# Reading an antibody interface on acylphosphatase

Target, acylphosphatase from the Terrabacteria group: MKRYYGIVSGRVQGVGFRYFCQYNALRLDLTGSVKNLSNGNVEFYIQGDESKILIFLDRIQRGDGRFIQVEDYQIKEMDPVLNEKGFGYY

Starting antibody Fv: VH: EVQLVQSGAEVKKPGASVKVSCKASGYTFLGFAIHWVRQAPGQGLEWIGGIFPLGGYIFYRRKFQGRVTMTADTSTSTVYMELSSLRSEDTAVYYCARQEDEDTGYLLYWGQGTLVTVSS VL: DVQVTQSPSSLSASVGDRVTITCRSSQSLLVSDGKNKLSWYLHKPGKAPQLLIYEASTRASGVPDRFSGSGSGTDFTLTISSLQPEDFATYYCQQDWSVLLTFGQGTKVEIK

Here is the predicted structure of the unmutated complex.
């Protein structure tokens, strides 16, 4: 069980990025959340099996090849949260 | 003015499929998820799934996984829900609904509903 | 999945009564920006559901003042301060913390 905090920049707001995150997290059985920031960046938390988190992070940085363009991201490991279910967005 | 107009009532036999349409107008179609909710006679509201047209991200309730297909046609601003292998318990009114904005999933705008009757 | 459970399943009331319906979530619906991802709907046969309350306590446009929502985290309440003839319907809570939406099982408010 691992947890990461991330900040993503690029063309990541208003292009379905938060839905993209939810779609991938749910399919990988990961929990967490994703949120638009006022500076145009997106923050996320991702928790679960580390091998699946690595897949999630790889998919995120690649984007969808059309609307989502990730230019940069920063990741920090943090302590897991107990009893987190699902993947939220806001 | 946001409007969701659904296709008309359907009568189907068990084992068949039904495809319900929901034509959206009055807003930027790609920017908002459309959800499908049904109510069977004597039952509560049941979420079936949703689609976010920009990028085509689709989410299904596990119960319907494998029997439901949702699609969007951006050229006509229309979403479709197809339910296969119909059973009598699939008899219900099916609603499409749009969430209020991109950041929320509460459903302010609803279609008029489509009655699907499954009988032998 | 995030589940919400309503109580009671049904109730009988008279015009003018105060009605209280509760909704409990399997996890906290309070997000980091202070919003609770919980809404309330009214549903009558033959009509589409109508949004009453969103973000736990905010009335939707055009909803009468007799409807109020309260609560935070896991426990939420819909209150109808003085029941009117048009308020006999089934009420649902719904969480939108997740894109996988869930509704409570409903509370039928019947005329006594």
């Amino acid at each position: 069980m691992k947890r990461y905090y991330g900040i993503v920049s690029g063309r990541v707001q208003g292009v379905g990025f938060r839905y993209f995150c939810q779609y991938n997290a749910l399919r990988l059985d990961l929990t967490g959340s994703v949120k638009n920031l006022s500076n145009g960046n997106v923050e996320f938390y991702i928790q679960g099996d580390e091998s699946k988190i690595l897949i999630f992070l790889d998919r995120i940085q690649r984007g969808d090849g059309r609307f989502i363009q990730v230019e940069d991201y920063q990741i920090k490991e943090m302590d897991p949260v107990l009893n987190e279910k699902g993947f939220g967005y806001y | 003015e946001v409007q969701l107009v659904q296709s008309g009532a359907e009568v189907k036999k068990p084992g068949a499929s039904v495809k319900v349409s929901c034509k959206a107008s009055g807003y930027t179609f790609l920017g908002f998820a459309i959800h499908w909710v049904r109510q069977a006679p004597g039952q509560g509201l049941e979420w079936i799934g949703g689609i976010f047209p920009l990028g085509g991200y689709i989410f299904y309730r596990r119960k319907f996984q494998g029997r439901v297909t949702m699609t969007a046609d951006t050229s006509t601003s229309t979403v479709y829900m197809e339910l296969s292998s119909l059973r009598s318990e699939d008899t219900a009114v099916y609603y499409c609904a749009r969430q209020e904005d991109e950041d929320t999933g509460y459903l302010l705008y609803w279609g008029q509903g489509t009655l699907v009757t499954v009988s032998s | 999945d995030v589940q919400v459970t309503q109580s009671p399943s049904s109730l009988s009331a008279s015009v003018g009564d105060r009605v209280t319906i509760t909704c409990r979530s399997s996890q906290s619906l309070l997000v980091s920006d202070g919003k609770n991802k919980l809404s309330w709907y009214l549903h009558k046969p033959g009509k589409a559901p109508q949004l009453l309350i969103y973000e736990a306590s905010t009335r939707a446009s055009g909803v009468p003042d007799r409807f109020s929502g309260s609560g935070s985290g896991t426990d939420f309440t819909l209150t109808i301060s003085s029941l009117q003839p048009e308020d006999f319907a089934t009420y649902y809570c719904q969480q939108d913390w997740s894109v996988l939406l869930t509704f409570g099982q409903g509370t039928k408010v019947e005329i006594k």

At the site, the heavy chain gathers around a target helix bearing R18, Y19, Q22 and Y23, while the light chain meets that helix and the terminal stretch from G86 to Y90. Every structure and binding outcome here comes from computational prediction, not measurement.

Antibody residues are marked heavy or light and numbered sequentially along each chain; unmarked residues belong to the target. Each candidate is compared with the parent sequence, the best design so far.

## Light CDR3 and its surroundings

What does light W97D do, given that the tryptophan lies against target G86, F87 and G88?

Result: The modelled interaction gets weaker. Aspartate only grazes Y89, although light S32 gains a hydrogen bond to the Y90 backbone. A small, charged group probably cannot replace a broad ring on this glycine-rich surface.

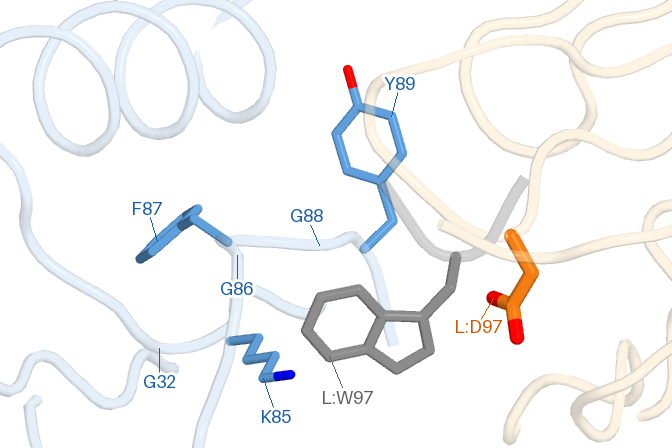
Light W97D near target G86 to Y89, with the old side chain gray, the new one orange and target residues blue. Dashes in these pictures mark polar contacts in a single prediction; some don't hold up in repeat predictions, and the text doesn't count them.

How does heavy Y57I with light S98Y/V99W fare? The tyrosine contacts Y19, F20 and Y23, the serine brushes F87, and the valine meets Y19 and Q22.

Result: It ranks far worse, and the antibody cannot be placed reliably. Lost aromatic packing and crowding in the light loop are both possible causes.

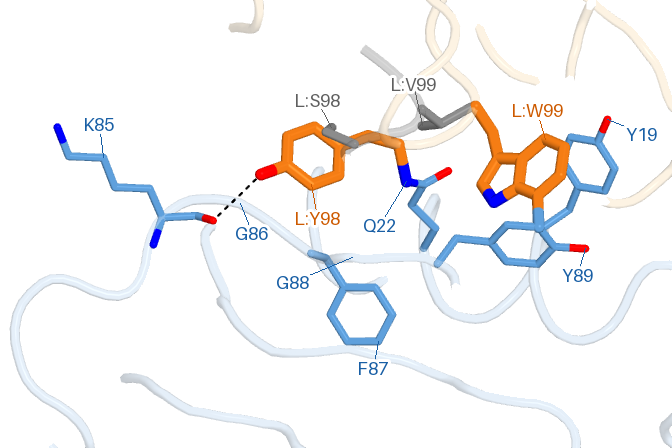
Light S98Y/V99W with target Y19, Q22 and F87.

What about light W97Y, which exchanges the ring covering G86 to G88 for another?

Result: The ranking hardly moves, and tryptophan stays. Tyrosine rests on G88 and forms a backbone-to-backbone hydrogen bond with Y89, suggesting that either aromatic suits this surface.

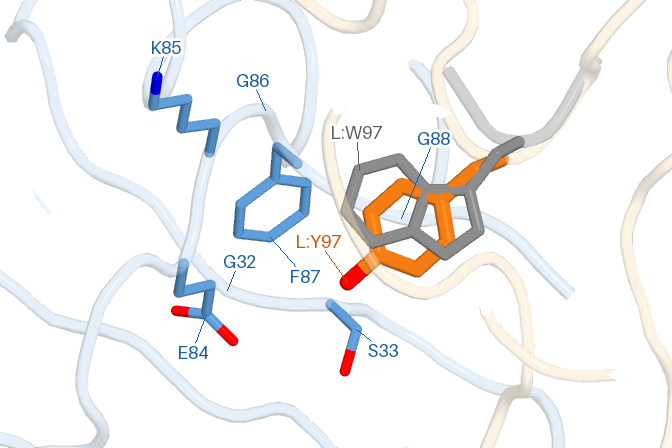
Light W97Y beside target G86, F87 and G88.

## Heavy CDR3 and its surroundings

What follows from heavy G105L with light Q27T/S32P? The glycine only skims Y89, the glutamine K85, and the serine K35 and Y90.

Result: The modelled interaction gets much stronger, and this becomes the parent sequence. Leucine packs against Y89 and proline against Y90, while threonine grazes N83 and K85. Backbone hydrogen bonds appear from heavy E102 to R18 and Y89, and from light W97 to Y89. Nonpolar cover for both tyrosines plausibly helps, though no single substitution can be credited.

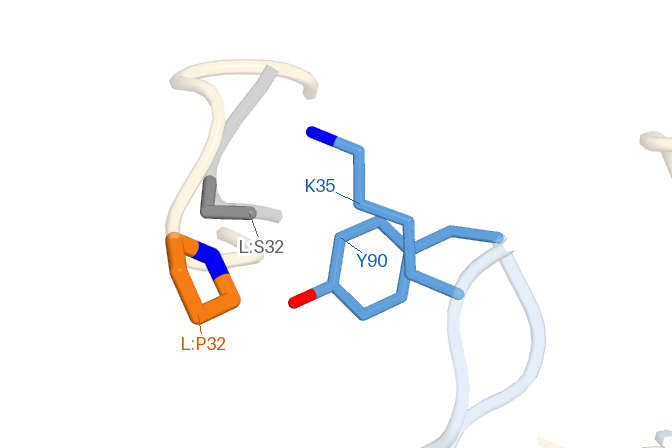
Light S32P near target K35 and Y90.

How does heavy I58K/E102R with light L100Y compare? The isoleucine brushes Y23 and R27, the glutamate's backbone bonds to R18 and Y89, and the leucine contacts L26.

Result: The candidate is inferior by the score. Lysine still brushes Y23, arginine keeps the backbone bonds and tyrosine meets L26, but heavy Y57 loses a hydrogen bond to D64. That loss, or positive charge near R18, may be responsible.

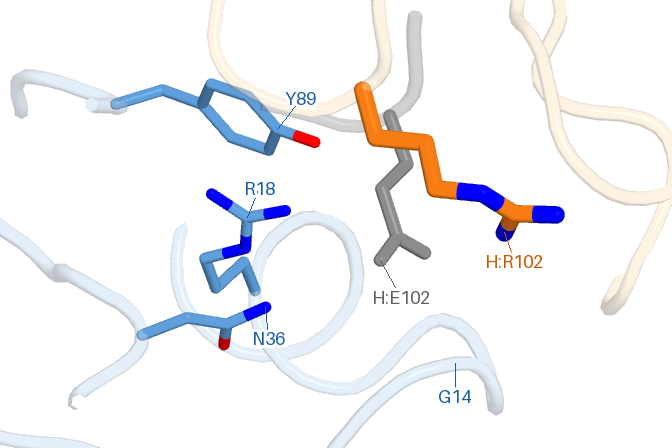
Heavy E102R beside target R18 and Y89.

What happens with heavy E102Y/L105W and light K37L? The glutamate bonds to R18 and Y89, the leucine rests on Y89, and the lysine skims Y89 and Y90.

Result: The predicted effect is strongly negative, with no dependable binding arrangement. Two added rings may overcrowd heavy CDR3.

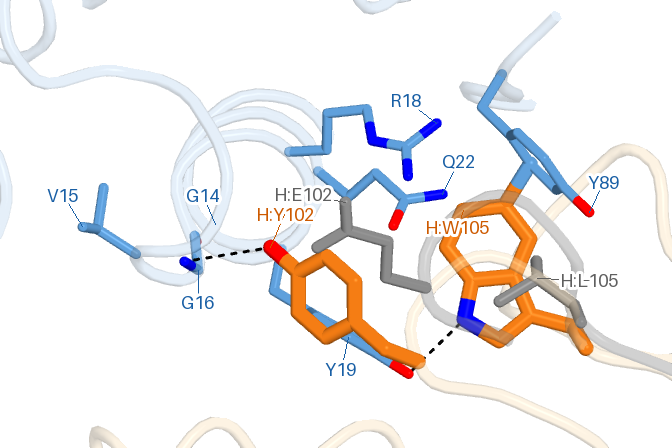
Heavy E102Y/L105W with target R18, Y19 and Y89.

And heavy D103L with light V99A, where the aspartate forms a salt bridge with R18 and the valine contacts Y19 and Q22?

Result: This pair is predicted to destabilize the complex greatly, and its geometry is uncertain. Removing a charge pair, shrinking a packing side chain, or both could explain it.

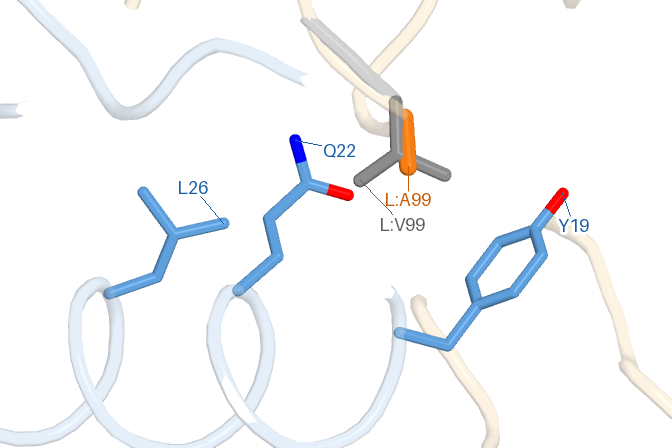
Light V99A with target Y19, Q22 and L26.

What does heavy E102M with light L100I do? The glutamate has backbone bonds to R18 and Y89, and the leucine lies against L26.

Result: It ranks worse. Those contacts all persist, so they do not explain the decline. Losing negative charge near R18 is one possibility.

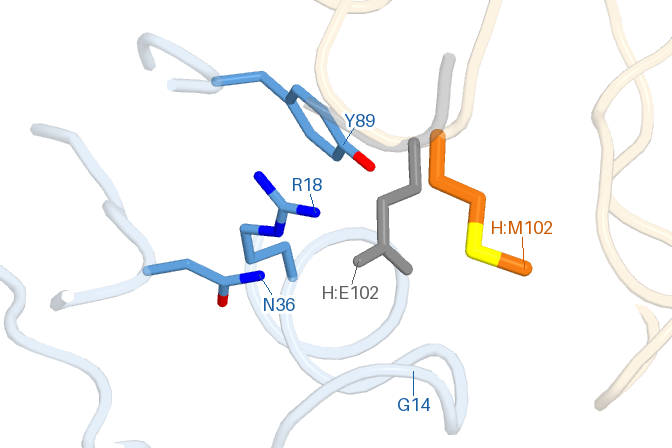
Heavy E102M near target R18 and Y89.

## The helix and neighboring loops

How does heavy L54M with light K37L fare, when the leucine sits against V15 and F67 and the lysine grazes Y89 and Y90?

Result: The predicted effect is about neutral, and neither substitution is kept. Contacts are unchanged, with methionine apparently serving the same nonpolar role. This also hints that the heavy substitutions caused the drop in the earlier light K37L candidate.

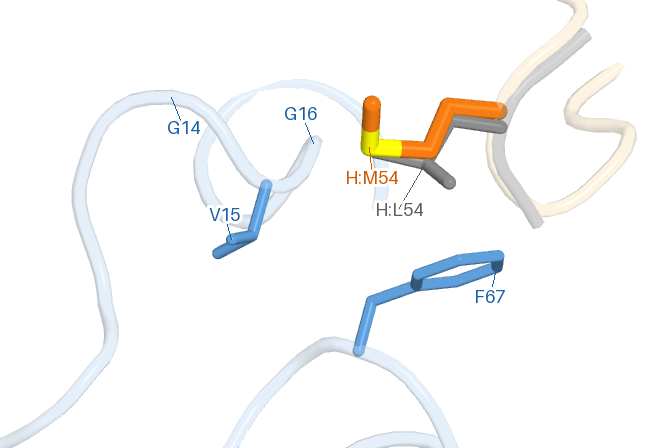
Heavy L54M beside target V15 and F67.

What comes of light S98D/V99I? The serine lightly touches Q22 and F87, and the valine packs against Y19 and Q22.

Result: Superior by the score, this candidate becomes the parent sequence. Aspartate now rests on G86, and isoleucine keeps both helix contacts. A closer fit is plausible, but the two contributions cannot be separated.

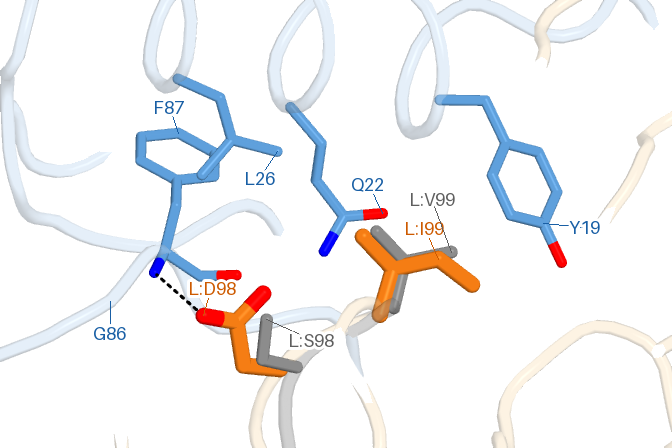
Light S98D/V99I among target Y19, Q22, G86 and F87.

What does heavy A33W do where alanine's methyl group meets Y19?

Result: The modelled interaction gets much weaker. Tryptophan still contacts Y19, heavy E102 gains a backbone bond to it, and light D98 reaches F87. However, heavy F52 loses G16, heavy F59 loses Y19, and heavy Y57 loses its bond to D64. The large ring probably displaces heavy CDR2.

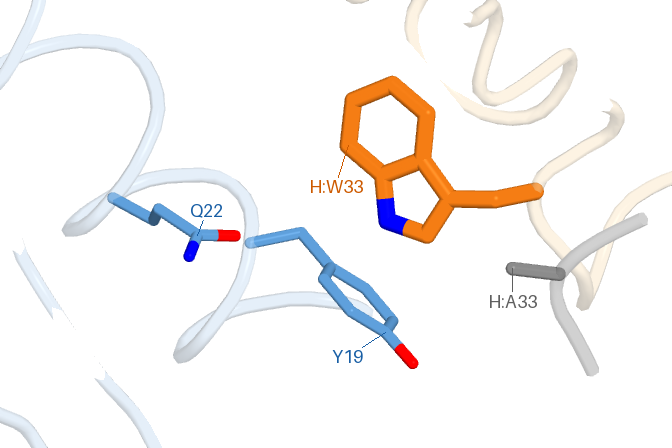
Heavy A33W next to target Y19 and Q22.

## Light CDR1 and the strands around Y90

What is the effect of light V31T, replacing a valine that lies against Y90?

Result: It is predicted to stabilize the complex and joins the parent sequence. Threonine keeps the Y90 contact, light D33 gains packing on K35, and light I99 loses Y19. A similarly shaped but more polar side chain may let the loop settle differently.

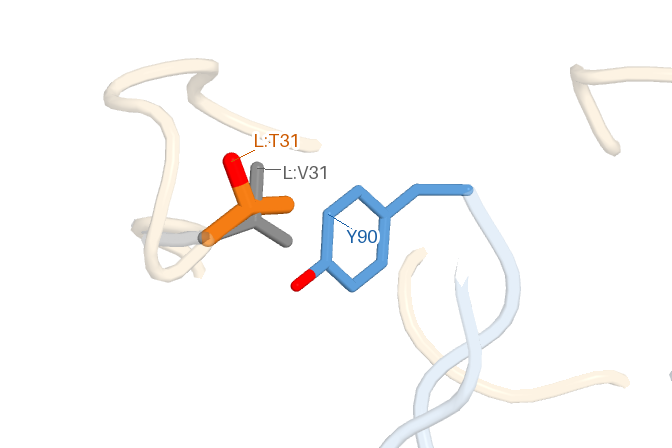
Light V31T beside target Y90.

How does heavy G55D with light P32L compare? The glycine skims R66 and F67, while the proline now contacts both Y45 and Y90.

Result: It ranks far worse and yields no trustworthy placement. Glycine permits unusual backbone angles and proline restricts them, so either replacement could disturb a loop.

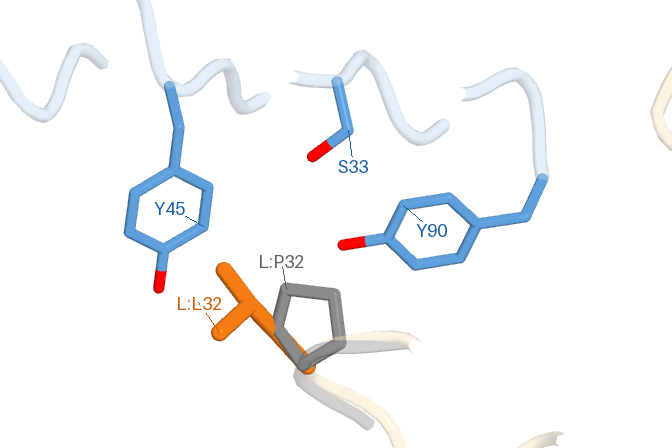
Light P32L, laid onto the parent's pose, with target Y45 and Y90.

What about heavy E102I with light P32V, changing the glutamate bonded to R18 and Y89 and the proline against Y45 and Y90?

Result: The candidate is markedly inferior by the score. Isoleucine retains the backbone bonds, but valine only brushes K35, E43 and Y90. Light I99 regains Y19, while light D33 loses Y90 and light W97 loses a bond to the K85 backbone. Proline's packing and rigidity seem important, though the heavy substitution may contribute.

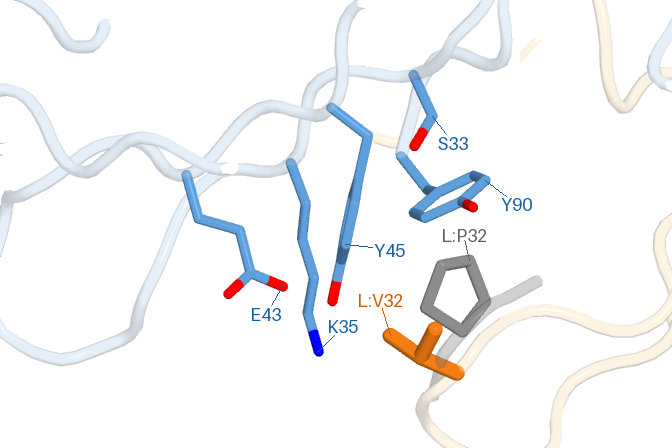
Light P32V near target K35, E43, Y45 and Y90.

What follows from heavy F59M with light D33Y? The phenylalanine spans Y19, Q22, Y23 and L26; the aspartate contacts Y90 and forms a salt bridge with K35.

Result: The predicted effect is strongly negative. Methionine keeps only Y19. Tyrosine contacts K35 and Y90 and hydrogen-bonds to E43, but the salt bridge is gone. Heavy Y57 and light I99 gain contacts, while light T27 and light P32 lose some. Reduced helix coverage and the missing charge pair likely outweigh the gains.

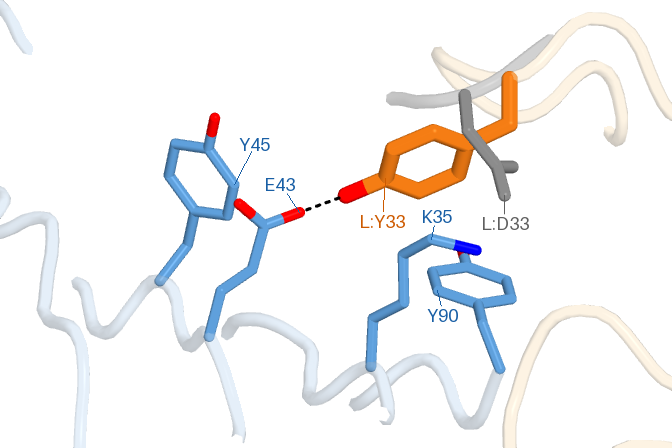
Light D33Y among target K35, E43 and Y90.

## The whole interface

The best design carries heavy G105L and light Q27T/V31T/S32P/S98D/V99I. It ranks far better than the start, and its interface is predicted with confidence.

Its sequence: VH: EVQLVQSGAEVKKPGASVKVSCKASGYTFLGFAIHWVRQAPGQGLEWIGGIFPLGGYIFYRRKFQGRVTMTADTSTSTVYMELSSLRSEDTAVYYCARQEDEDTLYLLYWGQGTLVTVSS VL: DVQVTQSPSSLSASVGDRVTITCRSSTSLLTPDGKNKLSWYLHKPGKAPQLLIYEASTRASGVPDRFSGSGSGTDFTLTISSLQPEDFATYYCQQDWDILLTFGQGTKVEIK

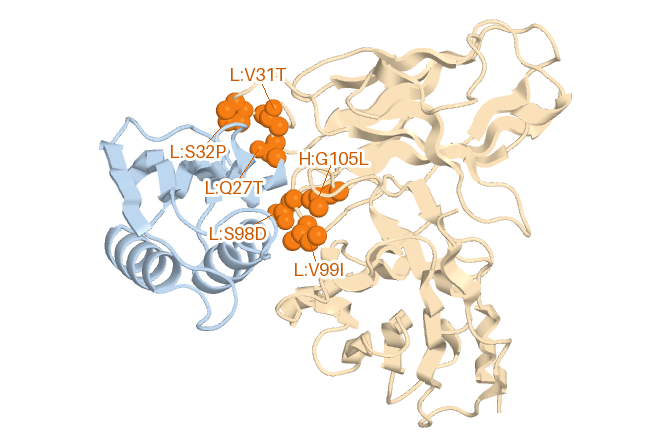
The final complex, with the target pale blue, the antibody pale orange and side chains that differ from the start as orange spheres.

Along the helix, the predictions favor aromatic heavy F52, Y57 and F59, with a small heavy A33 and a hydrogen-bonding heavy Q99 beside target Y19. Aliphatic light I99 and L100 cover target Q22 and L26, and heavy position 54 appears to accept leucine or methionine.

On the terminal stretch, they favor an aromatic at light 97, heavy L105 against target Y89, and light T31 and P32 against target Y90. Polar light T27 and D98 bond to the target backbone. Acidic residues appear preferred at heavy 102 and 103 near target R18, and at light 33 near target K35.

The predictions argue most directly against tryptophan at heavy 33 and aspartate at light 97. Candidates with combined substitutions also suggest avoiding large rings at heavy 105 or light 98 and 99, loss of the acidic groups, and replacement of heavy G55 or light P32.